Interviewer: The target is a fungal hydroxyisourate hydrolase from leotiomyceta, possibly a single domain of it, and the binder is a 69-residue minibinder.

Target sequence: MPRNPTSEHSHERLQAVSSQITPQSTSPLHITKMAERDPITCHALDTTTGRPASGINVSLICLSEESTIFRAITNADGRIANWRNEQDNVASKKVGELIVEGGKIKNQNLPMGSTMWKLRFETGAYYGYENTFFPCVELNFVVKEGEHFHVPLLLGPYSYTTYRGS

Starting binder: SPSDGGYRYMPVINVKAQPDGSYRLKVLVLRIDKDGEFEATPLNPLEAPDPEELREVIRQVAEAVDKLN

In silico complex, binder last:
């Protein structure tokens, strides 16, 4: 059989692809209720499998006031909605408390009410250190008091993408 | 601007070269809301026998997804 005639098979392929991506549903995405989640959340997708990147250890670090560290593991949906303060005692603060307290500190580079944060995804442990260029992925970002901040990670072993909604 | 109430669509394309010199493509279409939350929908795997067809398959996926925006 000769090589595919490009025009005929190309047209059929375009139709097949287009039919699969025509929206079948416009229902809202499922999200955790605001009152049950911390103000900073994340969601990791493993682009090599097309499935959630479940089981990644993630650190959330407040950089503005005292470098407080929170930890969590991505769930079966690749999501983290709540964080555990590494200092597990009665005086330890929650993410929302640090956003408010840190927002009261004037920073020459940030508006009042803003705090700096970092996420560290342990991607080397997830893929196996020999199977990825990234022993970890770190994302630095700013949050503002009174808002929710969702941090997506589209993760592959040799590339990653993050983005902000509007 | 999003065409279906604040959603944007983005393809994620993973390409794997096969021993016979062809290519297999796994394509996910992300549906992203205004907050950056997403859901991913896999397409049926696509194949290309050579690099020229690989480029065309990628172009077609990008074009089809762009029409959703």
């Amino acid at each position: 059989m000769p090589r595919n005639p490009t025009s005929e098979h190309s047209h059929e392929r375009l139709q097949a692809v287009s039919s699969q991506i025509t929206p079948q549903s416009t229902s809202p995405l499922h999200i955790t209720k605001m009152a049950e989640r911390d103000p900073i959340t994340c969601h990791a997708l493993d682009t090599t499998t097309g499935r959630p990147a479940s089981g990644i250890n993630v650190s959330l670090i407040c950089l503005s006031e005292e470098s407080t560290i929170f930890r969590a593991i991505t769930n079966a949906d690749g999501r983290i909605a709540n964080w555990r303060n590494e200092q597990d005692n009665v005086a330890s603060k929650k993410v929302g408390e640090l956003i408010v307290e840190g927002g009261k500190i004037k920073n020459q580079n940030l508006p009042m009410g803003s705090t700096m944060w970092k996420l560290r995804f342990e991607t080397g442990a997830y893929y196996g250190y020999e199977n990825t260029f990234f022993p970890c992925v770190e994302l630095n970002f700013v949050v503002k008091e009174g808002e929710h901040f969702h941090v997506p990670l589209l993760l592959g072993p040799y590339s990653y993408t993050t983005y902000r909604g509007s | 601007s999003p065409s279906d109430g604040g959603y944007r669509y983005m393809p994620v394309i993973n390409v794997k070269a096969q021993p016979d010199g062809s290519y297999r493509l796994k394509v996910l279409v992300l549906r992203i809301d205004k907050d950056g939350e997403f859901e991913a929908t896999p397409l049926n795997p696509l194949e290309a026998p050579d690099p020229e067809e690989l480029r065309e398959v990628i172009r077609q996926v990008a074009e089809a997804v762009d029409k959703l925006n």

What is the site like?

Designer: It spans a helix near the target's N-terminus, the following loop, and a patch of strands and loops that includes the C-terminus. All structures and binding effects here are model predictions, so experiments could show something different. Each trial makes swaps in the parent sequence, meaning the best design so far.

Interviewer: Does the variant with E37H and V65S outperform the parent sequence?

Designer: No, predicted performance is on par, so neither swap is kept. Binder H37 still rests against target I31 and H150, but trades salt bridges with target R37 and R79 for a hydrogen bond to R37. On the binder's helix, S65 only grazes target I21, where valine packed.

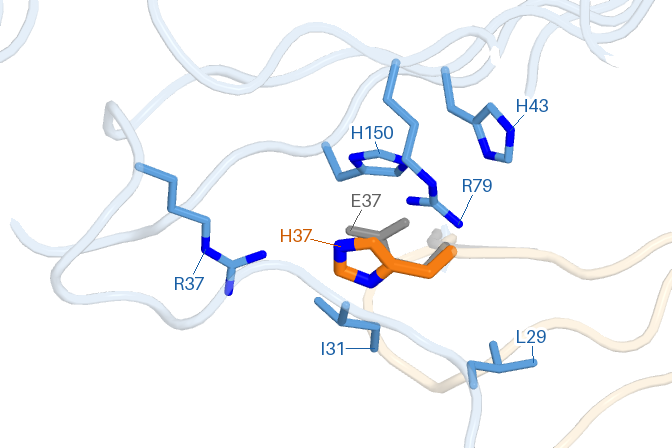
E37H, with the old side chain gray, the new one orange, and target residues including R37, R79 and H150 blue. The close-ups each come from a single predicted structure, whose polar contacts are dashed; a bond that most other predictions lack is treated as absent in the text.

Interviewer: Does the variant with L28V, R31Y and E39M lose affinity?

Designer: Yes, the predicted loss is large. In the parent sequence, these strand residues meet target G50, the backbone of T26 and S27, and L29, respectively. The variant has no reliable bound arrangement, so contacts cannot show which swap is responsible.

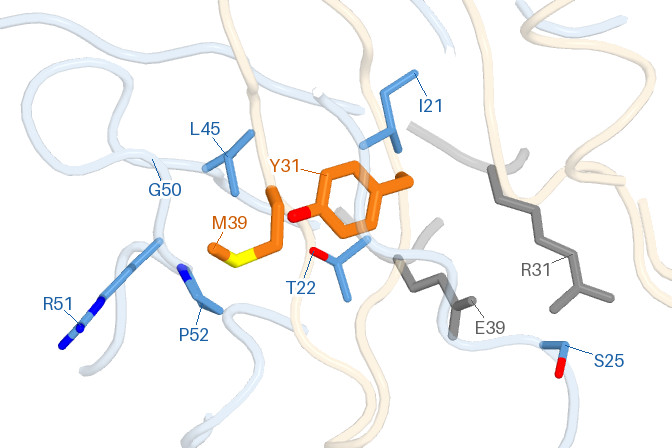
R31Y and E39M, shown with target I21, T22, S25 and L45.

Interviewer: Do E39Y, E53D and V65A make the binder stickier?

Designer: No, it is predicted to be less sticky. The original residues pack against target L29, form a salt bridge with target R13 and lean on target I21, respectively. Where their replacements sit is uncertain, leaving the cause open.

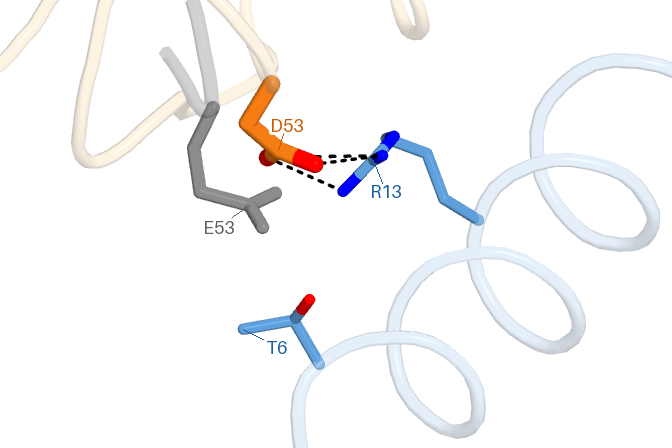
E53D beside target T6 and R13.

Interviewer: Is R8E with K34R a gain or a loss for binding?

Designer: Seemingly a wash in the predictions, so the parent sequence stays. Binder position 8 has no lasting target contact with either charge. In a binder loop, R34 only brushes target G165 and S166, where K34 made backbone hydrogen bonds to S166.

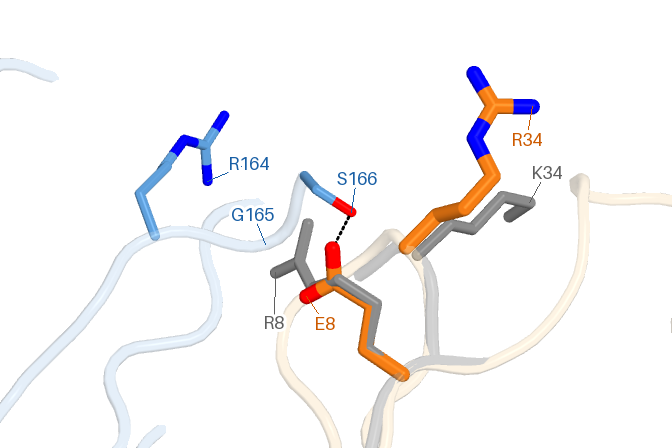
K34R and R8E, shown with target R164, G165 and S166.

Interviewer: Does combining I32M, F38L and A64G outperform the parent sequence?

Designer: No, it is predicted to underperform, and its placement is unclear. In the parent sequence, I32 meets target Y163, and F38 nestles among target H43, L45, P152 and L154. Leucine may fill that patch less well than an aromatic ring, and glycine may loosen the binder's helix, but neither effect is isolated.

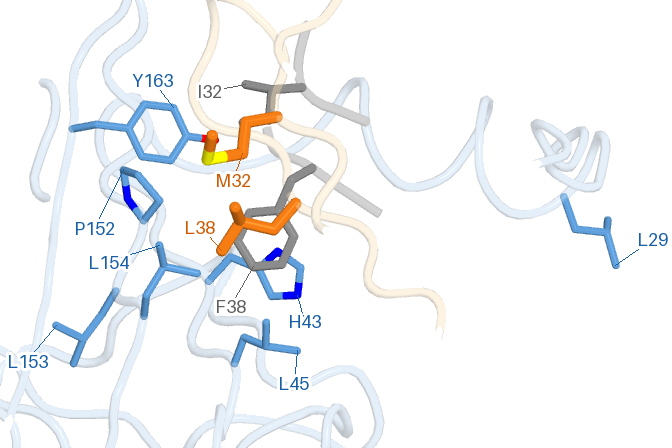
F38L and I32M, shown with target H43, L45, P152, L154 and Y163.

Interviewer: Is affinity lost with G36Y, F38V and V65Y?

Designer: Yes, predicted affinity falls sharply, and no dependable pose emerges. Binder G36 normally hydrogen-bonds through its backbone to target Y163. Tyrosine could crowd that spot, or target I21 near binder position 65, while valine removes the ring at binder position 38. Any of these might contribute.

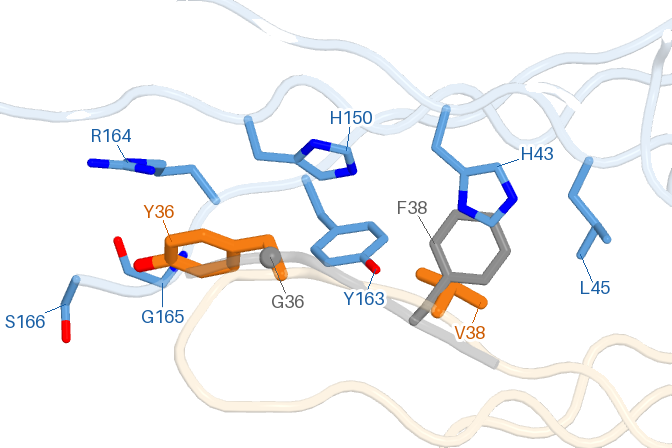
F38V and G36Y, shown with target H43, L45, H150 and Y163.

Interviewer: Do D35E and L68I make it stickier?

Designer: Yes, stickier by prediction, and this becomes the parent sequence. Binder loop residue D35 hardly reached the target, whereas E35 forms salt bridges with target K33 and R37, plausibly thanks to its extra methylene. Binder I68 keeps target I21 but drops P23, and binder E39 gains a hydrogen bond to the backbone of target H30. The salt bridges are a tempting explanation, though the swaps come together.

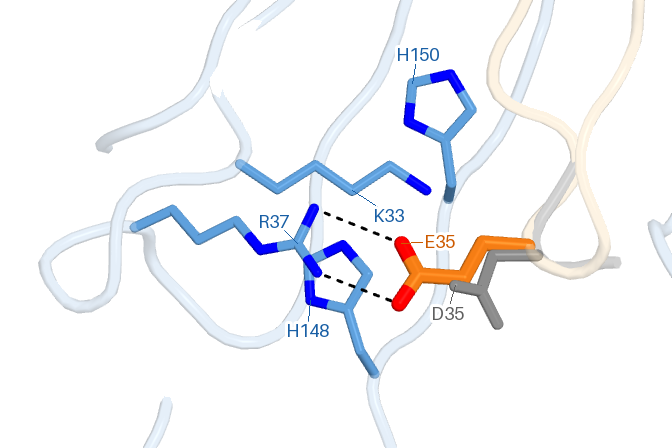
D35E near target K33, R37, H148 and H150.

Interviewer: Are I32L and E35G a gain or a loss?

Designer: A computed loss. Binder L32 still lies against target Y163, but G35 gives up the salt bridges and makes a backbone hydrogen bond to target R164. Neighboring backbone bonds also rearrange. Losing the negative charge is a plausible cause.

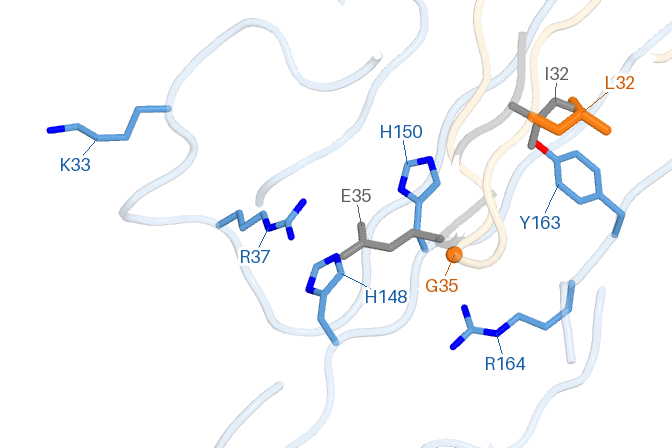
E35G and I32L, shown with target K33, R37, Y163 and R164.

Interviewer: Does the variant with M10Q and A64K outperform the parent sequence?

Designer: No, it is expected to underperform. On the binder's first strand, M10 packed against target Y163, a contact the more polar glutamine does not hold. Binder K64 only skims target S18, while binder E53 and V57 lose target R13, suggesting that the helix shifts.

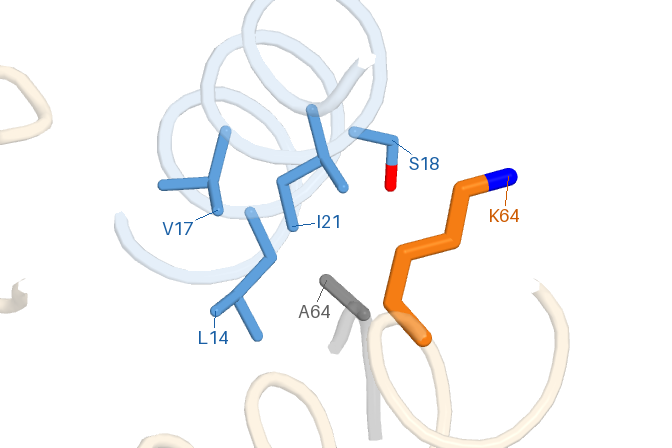
A64K beside target L14, V17, S18 and I21.

Interviewer: Does the trial with E35M, L43E and E56T lose affinity?

Designer: Yes, a great deal, as modelled. Binder M35 touches target H148 in place of the salt bridges. Binder E43 leaves target Q20 and I21, perhaps because a charge suits that partly hydrophobic surface poorly. On the binder's helix, T56 loses the hydrogen bond to target S10. New packing elsewhere apparently cannot compensate.

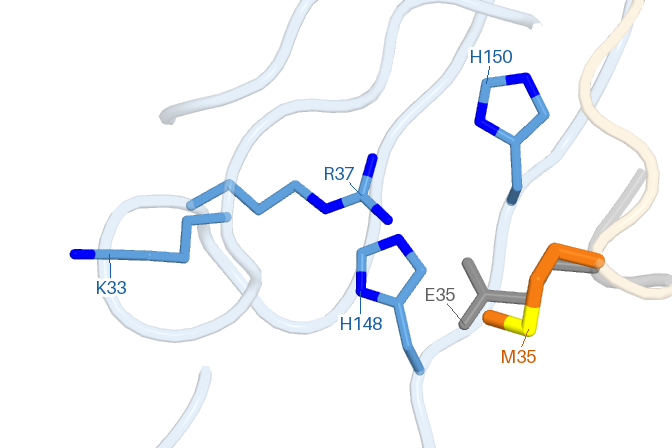
E35M near target K33, R37, H148 and H150.

Interviewer: Do D33E, E35N and E53G make the binder stickier?

Designer: No, less sticky in the model. All three binder positions lose salt bridges: 33 with target K33, 35 with target K33 and R37, and 53 with target R13. Neutral N35 makes a backbone hydrogen bond to target R164 instead. These basic patches seem to favor well-placed acids.

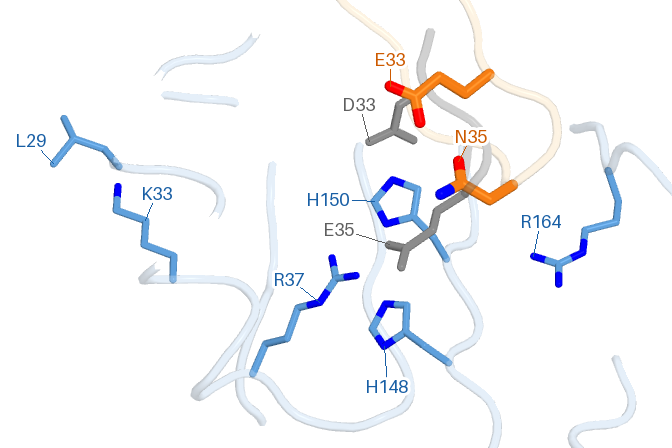
E35N and D33E, shown with target L29, K33, R37 and R164.

Interviewer: Would you call E39Q with L43M a gain or a loss?

Designer: A loss, going by the prediction. Binder E39 lay against target L29 and H30 and bonded to the H30 backbone, whereas Q39 scarcely reaches L29. Binder M43 retains target Q20 and I21. The visible damage is mainly at 39, although methionine could also fit less well.

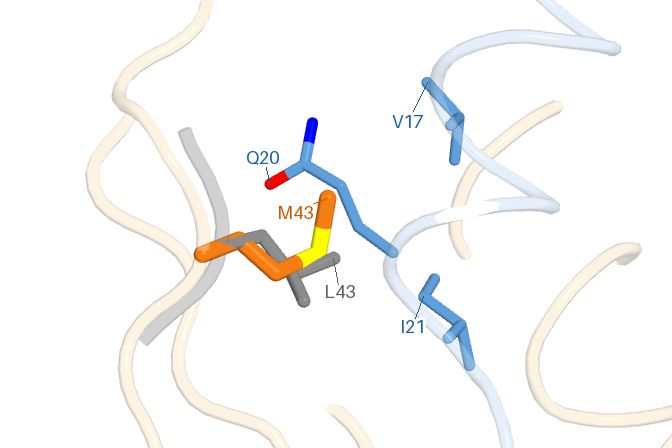
L43M beside target V17, Q20 and I21.

Interviewer: Does the variant with N14S and R31S outperform the parent sequence?

Designer: No, its computed binding is weaker. Binder S14 hydrogen-bonds to the backbone of target T47, but S31 turns to target Q24, abandoning arginine's contacts with S27 and L29. Other contacts along target L29 to I31 disappear too, so the hold on that loop may suffer.

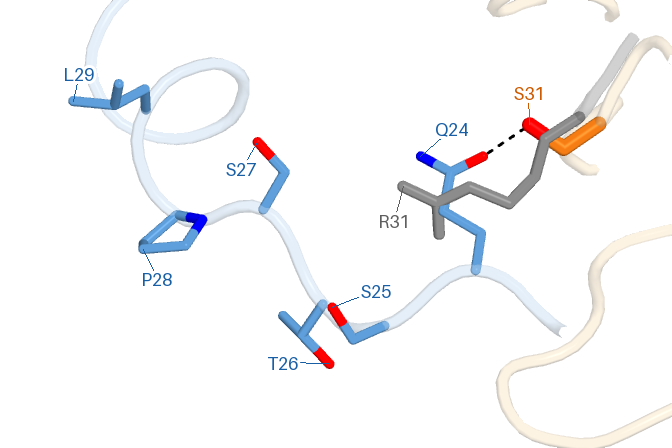
R31S along the target stretch from Q24 to L29.

Interviewer: Do E37D and T41K cost affinity?

Designer: No, predicted affinity rises, and both swaps enter the parent sequence. Binder D37 keeps the salt bridge to target R79 and the hydrogen bond to H150, and adds one to target H43, while releasing I31, K33 and R37. The shorter acid may suit those histidines. Binder K41 only brushes target Q24, but its contribution cannot be excluded.

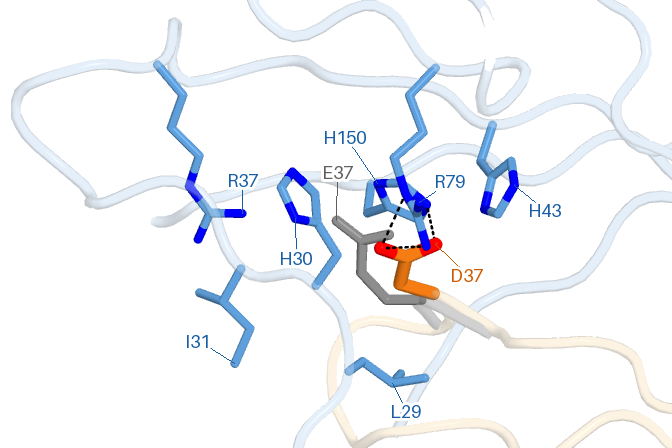
E37D among target R37, H43, R79 and H150.

Interviewer: Is the binder stickier with G5D, N44D and E53D?

Designer: No, about equally sticky as modelled, so the parent sequence stands. Binder D44 keeps its packing and backbone hydrogen bond with target Q20, and D53 keeps the salt bridge to target R13. Binder D5 makes only glancing contact with target P23.

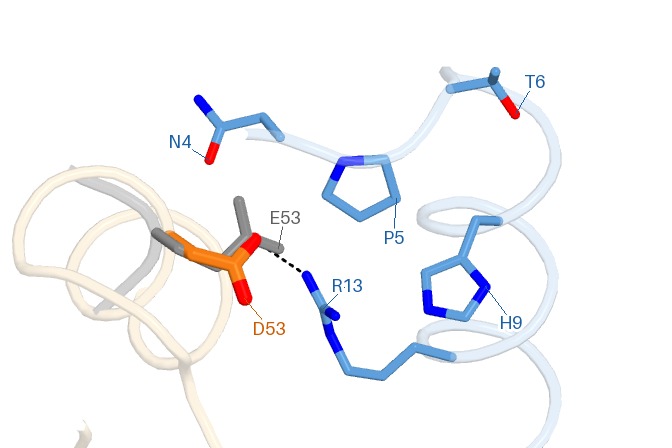
E53D, shown with target T6, H9 and R13.

Interviewer: And A40V with N44D and E53D: gain or loss?

Designer: A predicted gain, and all three carry forward. Both aspartates preserve their predecessors' contacts. Binder V40 sits against target L45, as alanine did, while binder L30 now also reaches L45 and binder K26 bonds to the backbone of target T48. The previous trial shares both aspartates, which points toward valine, a larger residue that favors strands. However, G5D is also absent here, so the comparison is imperfect.

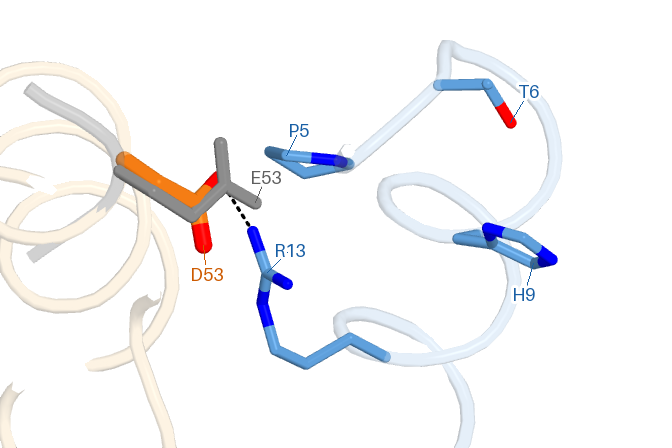
E53D near target P5, T6, H9 and R13.

Interviewer: Does the variant with E47T and Q60E outperform the parent sequence?

Designer: No, it is computed to be on par and is not adopted. Binder position 47 has little target contact either way. Binder E60 gains a salt bridge with target R13 but gives up hydrogen bonds to S10 and packing against L14, possibly an even exchange.

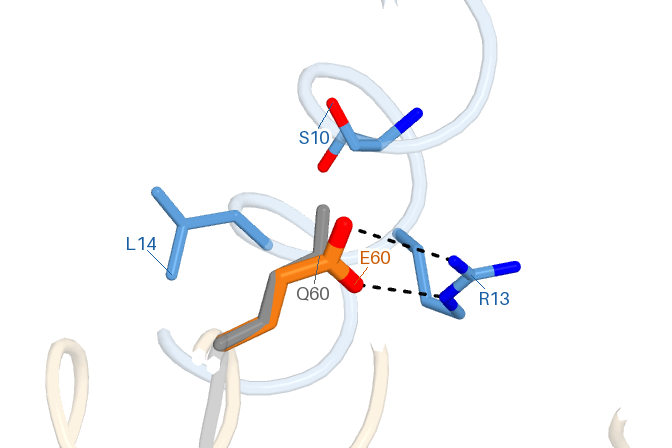
Q60E beside target S10, R13 and L14.

Interviewer: Is affinity lost with L30M and L43W?

Designer: Yes, predicted affinity drops. Binder M30 keeps target L154 but loses L45, and W43 meets target V17 and Q20 rather than Q20 and I21. Binder V29 also loses target I21, and Q60 loses hydrogen bonds to target S10 and R13. The bulky ring may displace the target's helix, though either swap could matter.

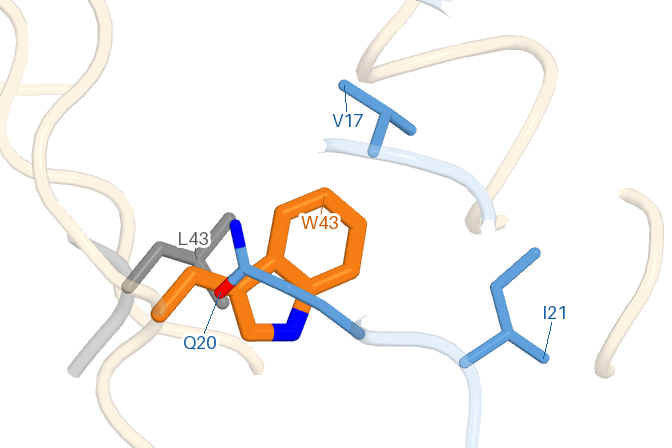
L43W beside target V17, Q20 and I21.

Interviewer: Which design is best overall?

Designer: The one carrying D35E, E37D, A40V, T41K, N44D, E53D and L68I. It is predicted to bind far better than the start, with a confidently modelled interface.

Final binder: SPSDGGYRYMPVINVKAQPDGSYRLKVLVLRIDKEGDFEVKPLDPLEAPDPEDLREVIRQVAEAVDKIN

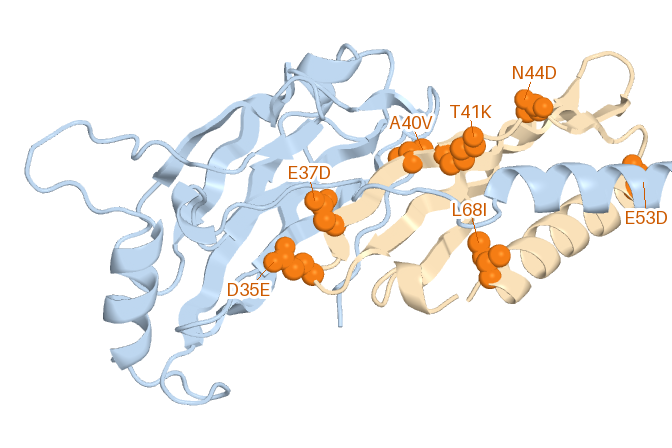
The final complex, with the target pale blue, the binder pale orange, and side chains that differ from the start as orange spheres.

Interviewer: What does this target want from a binder?

Designer: The predictions favor a hydrophobic strand face, with binder L30, F38 and V40 covering the patch around target L45 and L154, and binder I32 and the G36 backbone meeting target Y163. Beside it, they favor acids of the appropriate length: glutamate at 35 for target R37, and aspartate at 37 for target H43, R79 and H150. Binder E39 adds contacts with target L29 and R79.

Along the target's helix, they favor aliphatic side chains at binder 29, 43 and 68 around target I21, with an acid at 53 and glutamine or glutamate at 60 facing target R13. Since the swaps come in groups, the warnings are inferences: the predictions disfavor shrinking binder F38, removing the acids at 35, 39 or 53, replacing M10 or R31, and putting a charge or a bulky ring at 43.